Scientist: The target is a DUF3349 domain-containing protein from Actinomycetota, and the binder is a nanobody. The site is awkward: oily helix faces sit among acidic, basic and polar side chains, so a binder needs greasy contact without stranding charge. These are the two chains, each numbered straight along its sequence, not by an antibody scheme.
Target: MSTHPDFQRSDDEIVTHLSHWLMGQIGNDELRKRVEGIGTDDLAPGQRAAVAELMVDLQNALPGERGDLERVVRETIEALAYGD
Starting nanobody: DVQLVESGGGSVQAGGSLRLSCAASGKITRVLLFGWFRQAPGKEREGVAAGMLRTDFTYYADSVKGRFTVSLDNAENTVYLQMNSLKPEDTALYYCAAVDILDGYGLDPSNFDYWGQGTQVTVSS

In silico complex, binder last:
Amino acid sequence: MSTHPDFQRSDDEIVTHLSHWLMGQIGNDELRKRVEGIGTDDLAPGQRAAVAELMVDLQNALPGERGDLERVVRETIEALAYGD
Amino acid sequence: DVQLVESGGGSVQAGGSLRLSCAASGKITRVLLFGWFRQAPGKEREGVAAGMLRTDFTYYADSVKGRFTVSLDNAENTVYLQMNSLKPEDTALYYCAAVDILDGYGLDPSNFDYWGQGTQVTVSS
């Protein structure tokens, strides 16, 4: 049976890109673009709120604010992994 | 707690390939970051590659990029390291490690909480 791309949940797909950001492989603008392309319609209300807050933080971040963003990104991963 | 057991090490000639396995057991969370590390005699332990269960995330140190591939089998809680085009400088004791993403991340050994005992890889010229 063929692998179904839509079977990967939006939460797992977003976590993949958050992990790439954490490891320095993509920057703030690229992360925002990828998450916006996935969308949050399939997420639970709390998960959508966490992602929405992260997107604002990414857009407003100044150079040198990566440390602050790292904590928010890790907390967003937790919300996506365990939230409803 | 998480227990990690490496296997698949051995001796190979330069240009050869080996596949390492890391079987994880115990309390496996959805946010566990796995890392492969190595330590050659007289050198500090260094990060080689990383991956996360249930996602497509992988990451590689520059020295192995294009030659090594991480893959994960979520059903078996097993992480693999396929090592191709091996060089004598890849000779080292290879470790599997893990950490909850909220506690640490990256390729710094000090950020990882759980460690295997290591498996030796020896590449002869």

Colleague: Structures and outcomes alike are computed, inferred from a model's score for the interface and not measured. Whether any of these designs really binds is unknown.

In the starting model, the binder's CDR2 residue Phe57 lies against the target's Thr16, Ser19, His20 and Met23, with Tyr59 beside it on Met23 and Gln25. In CDR3, Ile101 touches Leu22 and Ile77, Leu102 touches Arg74 and Glu78, and Tyr105 covers Leu22 and Arg74 while hydrogen-bonding to Glu70. In CDR1, Arg30 forms a salt bridge with Asp12.

Scientist: Trial 1 pairs R30I in CDR1 with D56G in CDR2. Would you expect R30I plus D56G to loosen this binder's hold on the target?

Colleague: Yes, it is predicted to loosen, so the starting design stays the running best. Arg30 had its salt bridge to the target's Asp12 and a side-chain hydrogen bond to the backbone of Ala81. The backbone of Asp56 hydrogen-bonded to Thr16. The variant has no reliable modelled placement, so its new contacts can't be read. Losing a positive charge beside Asp12 probably hurts, but the two mutations aren't separated.

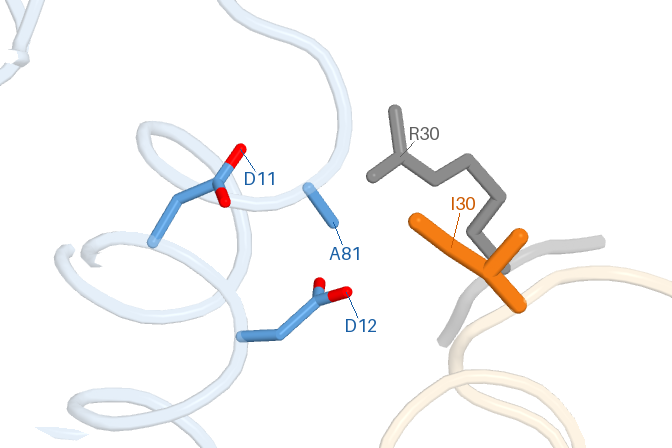
Close-up of R30I, with the old side chain in gray, the new one in orange, and the target's Asp11, Asp12 and Ala81 in blue. Dashes in these pictures mark polar contacts in a single prediction; the description keeps to bonds found in a majority of the models.

Scientist: Trial 2 goes back to the starting design and makes R30I again, now with D100S and Y105F in CDR3. Classify the variant as affinity-enhancing, affinity-reducing or neutral toward the target.

Colleague: Neutral, by prediction, and the running best is unchanged. Ile30 loses the salt bridge, though its backbone hydrogen-bonds to the target's Tyr82. Ser100, where Asp100 had no steady contact, does the same. Phe105 gives up Tyr105's hydrogen bond to Glu70 and its contact with Arg74, and rests on Ser19, Leu22 and Met23 instead. The binder also shifts, so gains and losses may offset each other; no single mutation can be judged.

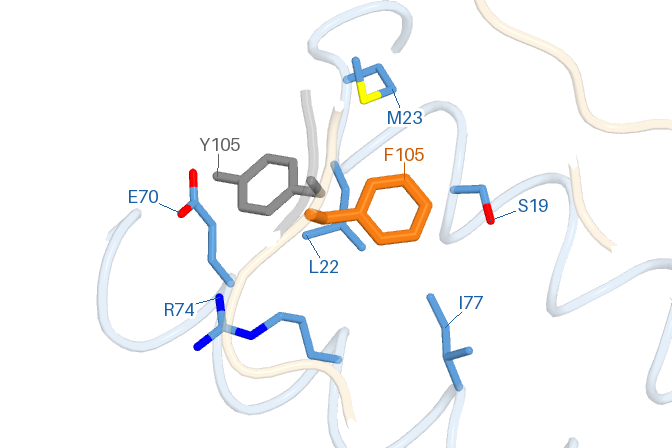
Close-up of Y105F, with the target's Ser19, Leu22, Met23, Glu70, Arg74 and Ile77.

Scientist: Trial 3, also on the starting design, joins V31T in CDR1 to T58M in CDR2. Would V31T and T58M help or hurt the interaction with the target?

Colleague: Help, according to the model, and both mutations carry forward in a new running best. Val31 touched the target's Ile77 and Tyr82. Thr31 lets go of Ile77 but keeps Tyr82 and adds a hydrogen bond to it. A small polar side chain plausibly suits that tyrosine's hydroxyl. Residue 58 is marginal either way: Thr58 grazed His20 and Gln25, and Met58 grazes only His20.

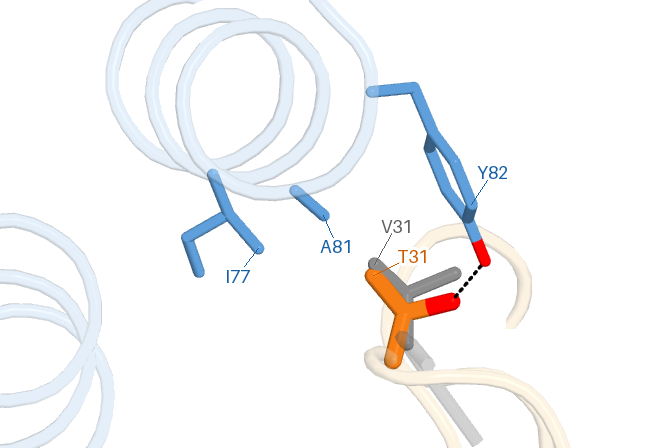
Close-up of V31T, with the target's Ile77, Ala81 and Tyr82.

Scientist: Trial 4 puts F57I and M58T into CDR2. Would you expect them to loosen this binder's hold on the target?

Colleague: Yes, a looser hold is predicted, and the running best stands. Ile57 still reaches Ser19, His20 and Met23 but loses Thr16. Thr58 has no steady contact. Nearby, Asp56 trades its backbone hydrogen bond to Thr16 for a hydrogen bond to His20, and Thr55 leaves Val15. Isoleucine is smaller than phenylalanine and not aromatic, which may leave the patch less well covered, though M58T came along too.

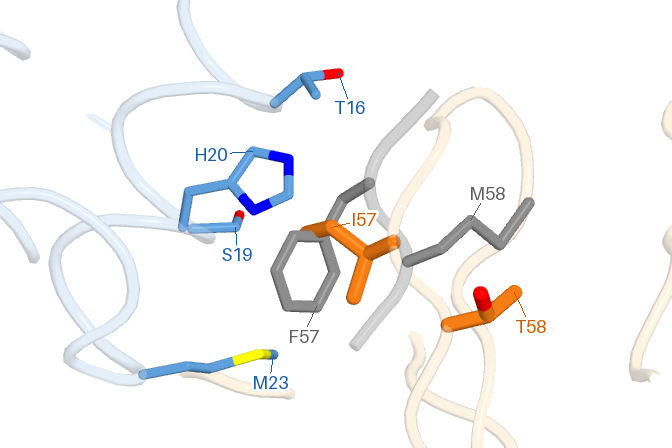
Close-up of F57I and M58T, with the target's Thr16, Ser19, His20 and Met23.

Scientist: Trial 5 keeps Met58 and combines F57I with Y59F, both in CDR2. Classify this variant: affinity-enhancing, affinity-reducing or neutral?

Colleague: Affinity-reducing, and by a large predicted margin; the running best holds. Phe57 covered Thr16, Ser19, His20 and Met23, while Tyr59 lay on Met23 and Gln25. No trustworthy placement comes out for the variant, so the contacts can't say how it fails. Y59F only removes a hydroxyl, but its share of the loss is unknown.

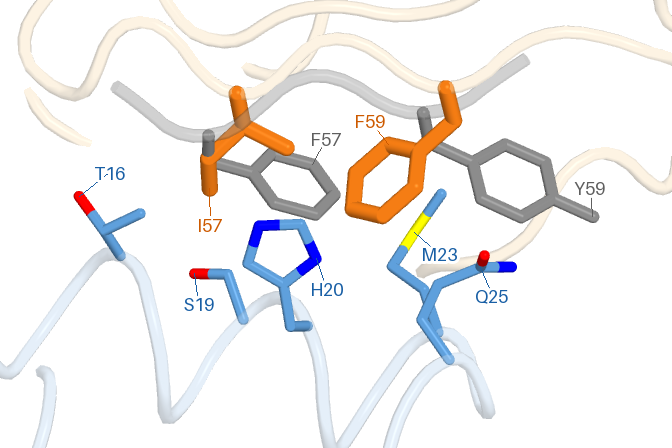
Close-up of F57I and Y59F, with the target's Thr16, Ser19, His20, Met23 and Gln25.

Scientist: Trial 6 makes four changes: D56S, M58T and Y59V in CDR2, and Y105H in CDR3. Would this set help or hurt the interaction with the target?

Colleague: Help, the model suggests, and all four mutations carry forward. Ser56 keeps the backbone hydrogen bond to Thr16, and Thr58 again only grazes His20 and Gln25. Val59 holds Gln25 but drops Met23, which the binder's Leu33 now touches. His105 swaps Tyr105's hydrogen bond to Glu70 for ones to Arg74 and the backbone of Leu22, and rests on Leu22 and Met23. The contacts don't show which change matters most.

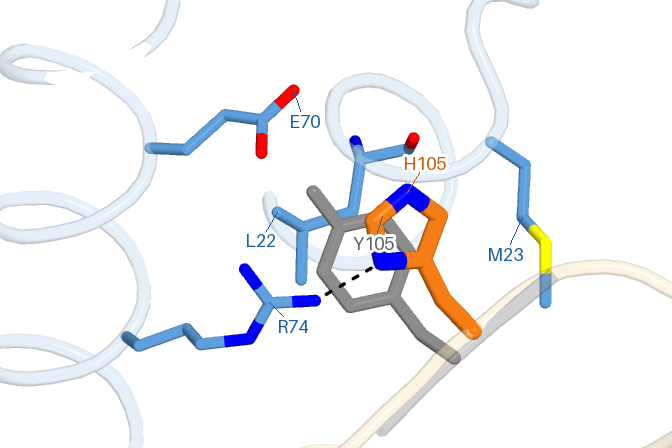
Close-up of Y105H, with the target's Leu22, Met23, Glu70 and Arg74.

Scientist: Trial 7 takes that design and makes V59Y in CDR2, with L102M and H105F in CDR3. Would you expect these to loosen this binder's hold on the target?

Colleague: No, they are predicted to tighten it, and all three mutations join the running best. Tyr59 regains Met23 while keeping Gln25. Met102 stays on Arg74 and Glu78 and exchanges Ile77 for Glu75. Phe105 gives up the histidine's hydrogen bonds but covers Ser19, Leu22 and Met23. Returning aromatic surface to Met23 may be part of the gain, though the three changes aren't separated.

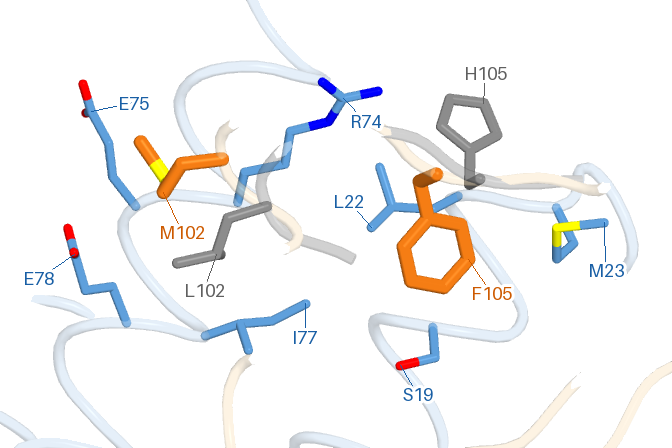
Close-up of H105F and L102M, with the target's Ser19, Leu22, Met23, Arg74, Glu75, Ile77 and Glu78.

Scientist: Trial 8 pairs R54Y in CDR2 with D103N in CDR3. Classify the variant as affinity-enhancing, affinity-reducing or neutral toward the target.

Colleague: Affinity-enhancing, as predicted, and both mutations carry forward. Arg54 had a salt bridge with Asp12 but also sat near the target's Arg9, like charge against like. Tyr54 gives up both and keeps the backbone hydrogen bond to Gln8. Relief from that repulsion may outweigh the lost bridge, since Arg30 still pairs with Asp12. Residue 103 only grazes Arg74 before and after, so its contribution is unclear.

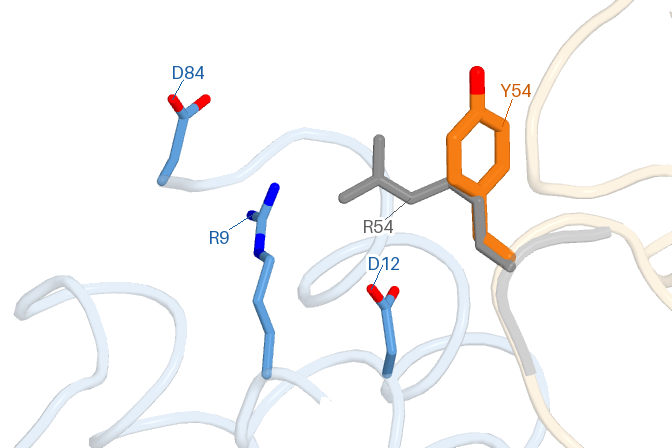
Close-up of R54Y, with the target's Arg9, Asp12 and Asp84.

Scientist: Trial 9 combines R30F in CDR1, Y59G in CDR2 and G104S in CDR3. Would they help or hurt the interaction with the target?

Colleague: Hurt, and badly, in the prediction; the running best is kept. Phe30 gains contact with Thr3, His4, Pro5 and Tyr82 but loses the salt bridge to Asp12. Gly59 merely grazes Met23, where Tyr59 covered Met23 and Gln25. Residue 104 grazes Arg74 either way. Glycine has no side chain to cover that ground, a likely part of the loss, though R30F may share it.

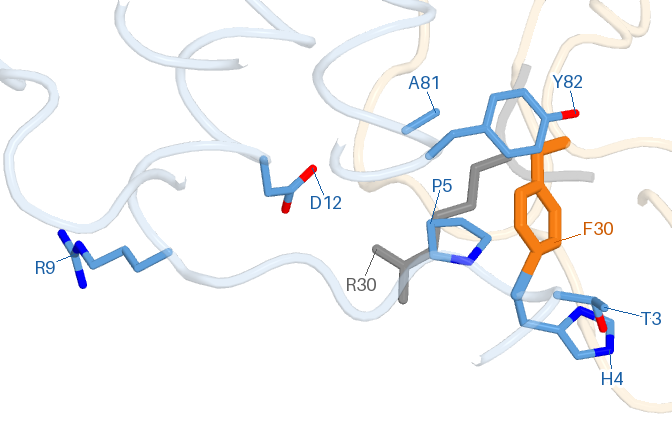
Close-up of R30F, with the target's Thr3, His4, Pro5, Arg9, Asp12, Ala81 and Tyr82.

Scientist: Trial 10 has F57W in CDR2 and G106Y in CDR3. Would you expect this pair to loosen this binder's hold on the target?

Colleague: Yes, by a wide predicted margin, and the running best remains. Trp57 still touches Thr16, Ser19 and Met23 but loses His20. Tyr106 gains a hydrogen bond to Glu70, where Gly106 only grazed Met23. Meanwhile Arg30 lets go of Asp12 and moves to Ala81 and Tyr82. Two bulkier side chains may crowd the interface, but the contacts don't say which is to blame.

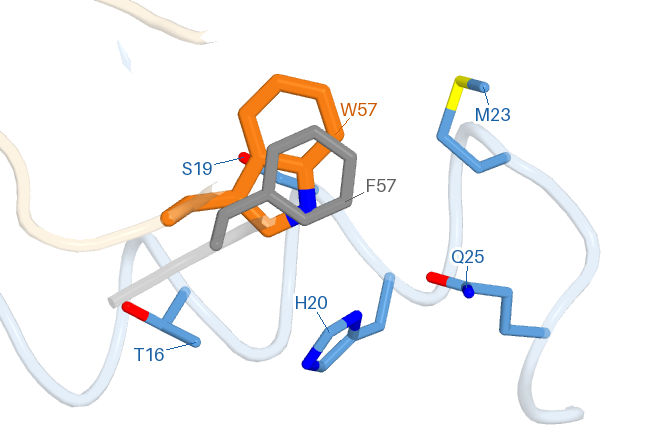
Close-up of F57W, with the target's Thr16, Ser19, His20, Met23 and Gln25.

Scientist: Trial 11 makes M102L and F105Y, both in CDR3, which puts the starting residues back at those positions. Classify it: affinity-enhancing, affinity-reducing or neutral?

Colleague: Affinity-reducing, with a large predicted drop, so Met102 and Phe105 stay in the running best. Leu102 keeps Arg74 and Glu78 but loses Glu75. Tyr105 returns to Leu22, Arg74 and its hydrogen bond to Glu70, leaving Ser19 and Met23. The added hydrogen bond evidently doesn't compensate in the model, perhaps because less of the oily patch is covered.

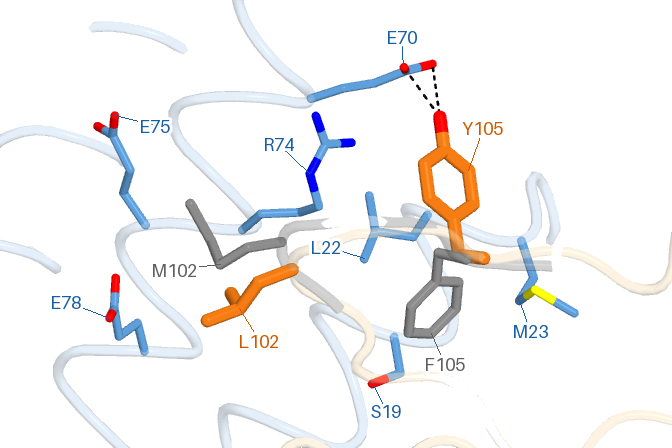
Close-up of F105Y and M102L, with the target's Ser19, Leu22, Met23, Glu70, Arg74, Glu75 and Glu78.

Scientist: Trial 12 brings together F57N in CDR2 with I101F and N103D in CDR3. Would these help or hurt the interaction with the target?

Colleague: Hurt, with a large predicted loss, and the running best stands. Phe57 had its four contacts, and Ile101 touched Arg74 and Ile77 while its backbone hydrogen-bonded to Arg74. The variant has no dependable pose, so nothing can be said about its new contacts. Polar asparagine is a poor match for Met23, but the other two mutations may matter as well.

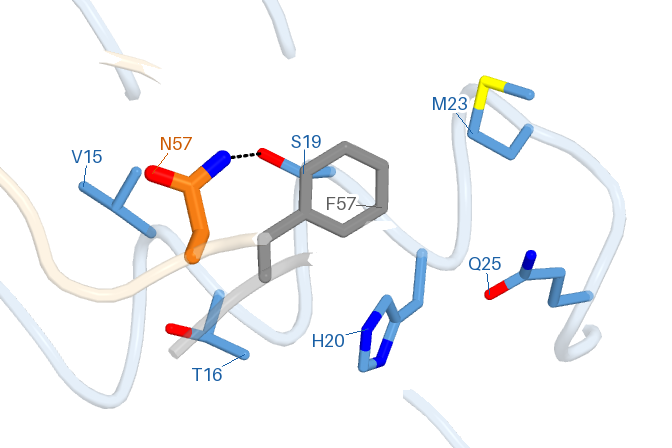
Close-up of F57N, with the target's Val15, Thr16, Ser19, His20, Met23 and Gln25.

Scientist: Trial 13 stays in CDR3 with G104P and L107D. Would you expect them to loosen this binder's hold on the target?

Colleague: Yes, and heavily, the prediction says; the running best doesn't change. That is striking, because Gly104 only grazed Arg74 and Leu107 only grazed Met23. Lost contacts therefore don't explain the result, and the variant has no settled pose to consult. Proline is rigid where glycine is flexible, so a disturbed loop is possible, but so is harm from the new charge at 107.

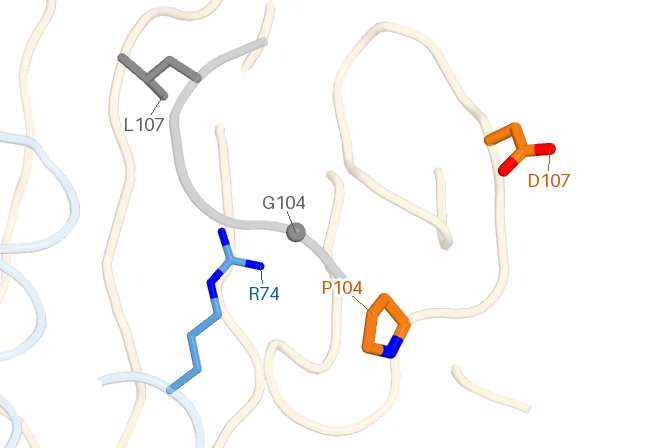
Close-up of G104P and L107D, the variant laid onto the earlier design's pose, with the target's Arg74.

Scientist: Trial 14 has F57D and Y59W in CDR2, plus N103V in CDR3. Classify the variant as affinity-enhancing, affinity-reducing or neutral toward the target.

Colleague: Affinity-reducing, again by a large predicted margin, and the running best is retained. Asp57 keeps only Thr16, with a hydrogen bond to it. Trp59 reaches Ser19, His20 and Met23 and hydrogen-bonds to His20 and Gln25, yet those gains don't rescue the variant. Val103 still just grazes Arg74. Arg30 also loses its bridge to Asp12. A charged side chain at 57 can't replace Phe57's oily surface, a probable contributor.

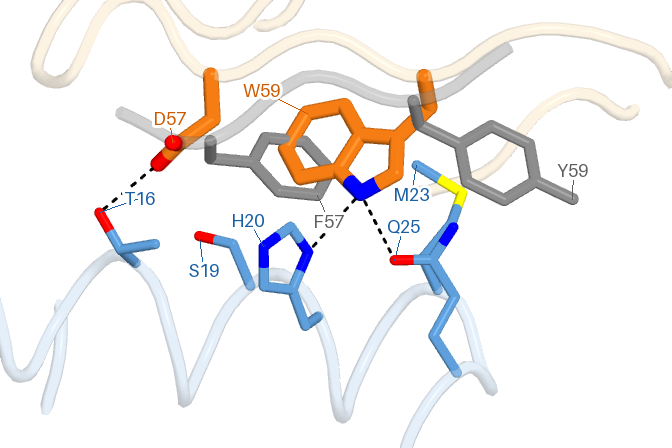
Close-up of Y59W and F57D, with the target's Thr16, Ser19, His20, Met23 and Gln25.

Scientist: Trial 15 changes Y54V, T55S and F57T in CDR2, and G104L in CDR3. Would the four help or hurt the interaction with the target?

Colleague: Hurt, severely, as modelled, so the running best stays put. Val54 loses the backbone hydrogen bond to Gln8. Ser55 keeps Val15 and adds Asp12 and Thr16. Thr57 shrinks to Ser19 alone, with a hydrogen bond there, and Leu104 gains a backbone hydrogen bond to Arg74. Arg30 leaves Asp12 once more. Thr57's small size probably costs contact, but four mutations share the blame.

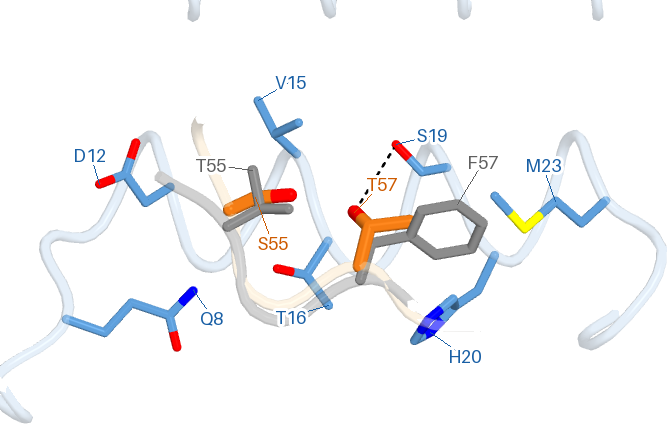
Close-up of F57T and T55S, with the target's Gln8, Asp12, Val15, Thr16, Ser19, His20 and Met23.

Scientist: Trial 16 sets R30V in CDR1 beside S56L and F57L in CDR2. Would you expect them to loosen this binder's hold on the target?

Colleague: Yes, far looser is the prediction, and the running best is unchanged. Val30 touches Tyr82 but has no charge to offer Asp12. Leu56 lies on Gln8 and Asp12, and its backbone hydrogen bond moves from Thr16 to Asp12. Leu57 holds Val15 and Ser19 but loses Thr16, His20 and Met23. The whole binder shifts, so the loss can't be assigned to one residue.

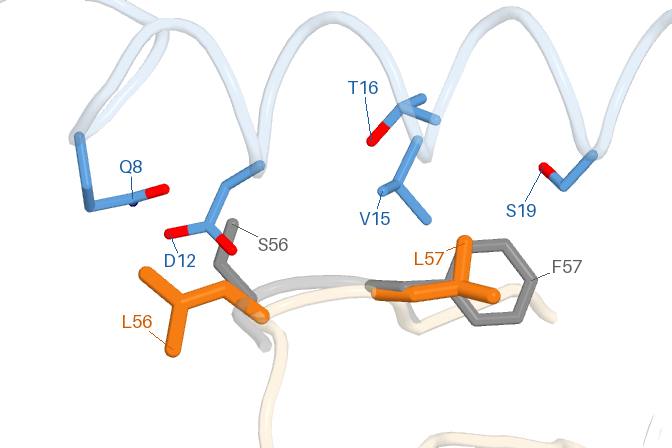
Close-up of F57L and S56L, the old binder laid onto the new pose, with the target's Gln8, Asp12, Val15, Thr16 and Ser19.

Scientist: Which design comes out on top, and how does it differ from the start?

Colleague: The one from trial 8, predicted to be far better than the starting design. It carries V31T, R54Y, D56S, L102M, D103N and Y105F; residues 58 and 59 changed along the way and came back to Thr and Tyr.
Final nanobody: DVQLVESGGGSVQAGGSLRLSCAASGKITRTLLFGWFRQAPGKEREGVAAGMLYTSFTYYADSVKGRFTVSLDNAENTVYLQMNSLKPEDTALYYCAAVDIMNGFGLDPSNFDYWGQGTQVTVSS

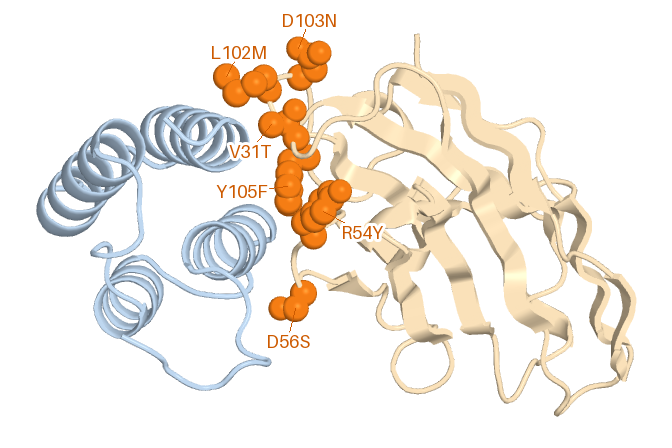
The whole final complex, with the target in pale blue, the binder in pale orange, and the side chains that differ from the start as orange spheres.

Scientist: So what does this target want from a binder?

Colleague: The predictions favor an aromatic core. Position 57 wants Phe: Ile, Leu, Trp, Thr, Asn and Asp all appear in variants that fare worse, though always with other mutations. Position 59 favors Tyr over Gly. Val is tolerated there in one improved combination, and Phe and Trp were only tried beside a changed 57. Position 105 favors Phe on Ser19, Leu22 and Met23, although Y105F came out neutral in its first combination.

Around that core, Met102 beside Arg74, Glu75 and Glu78 looks better than Leu, though it was never tested alone. Arg30 is worth keeping opposite Asp12: its replacements did worse in three combinations and broke even in one. At 54, Tyr seems preferable to an Arg near Arg9. At 56, Ser keeps the backbone hydrogen bond to Thr16, while Gly and Leu fall in losing combinations. Thr31 arrived with a gain, yet it has no steady contact in the final model, so its role is uncertain.

What to avoid is small, polar or charged side chains at 57, and casual changes at 104, 106 and 107, where even residues with little contact sit in heavily losing variants. Added hydrogen bonds don't reliably repay lost oily contact here.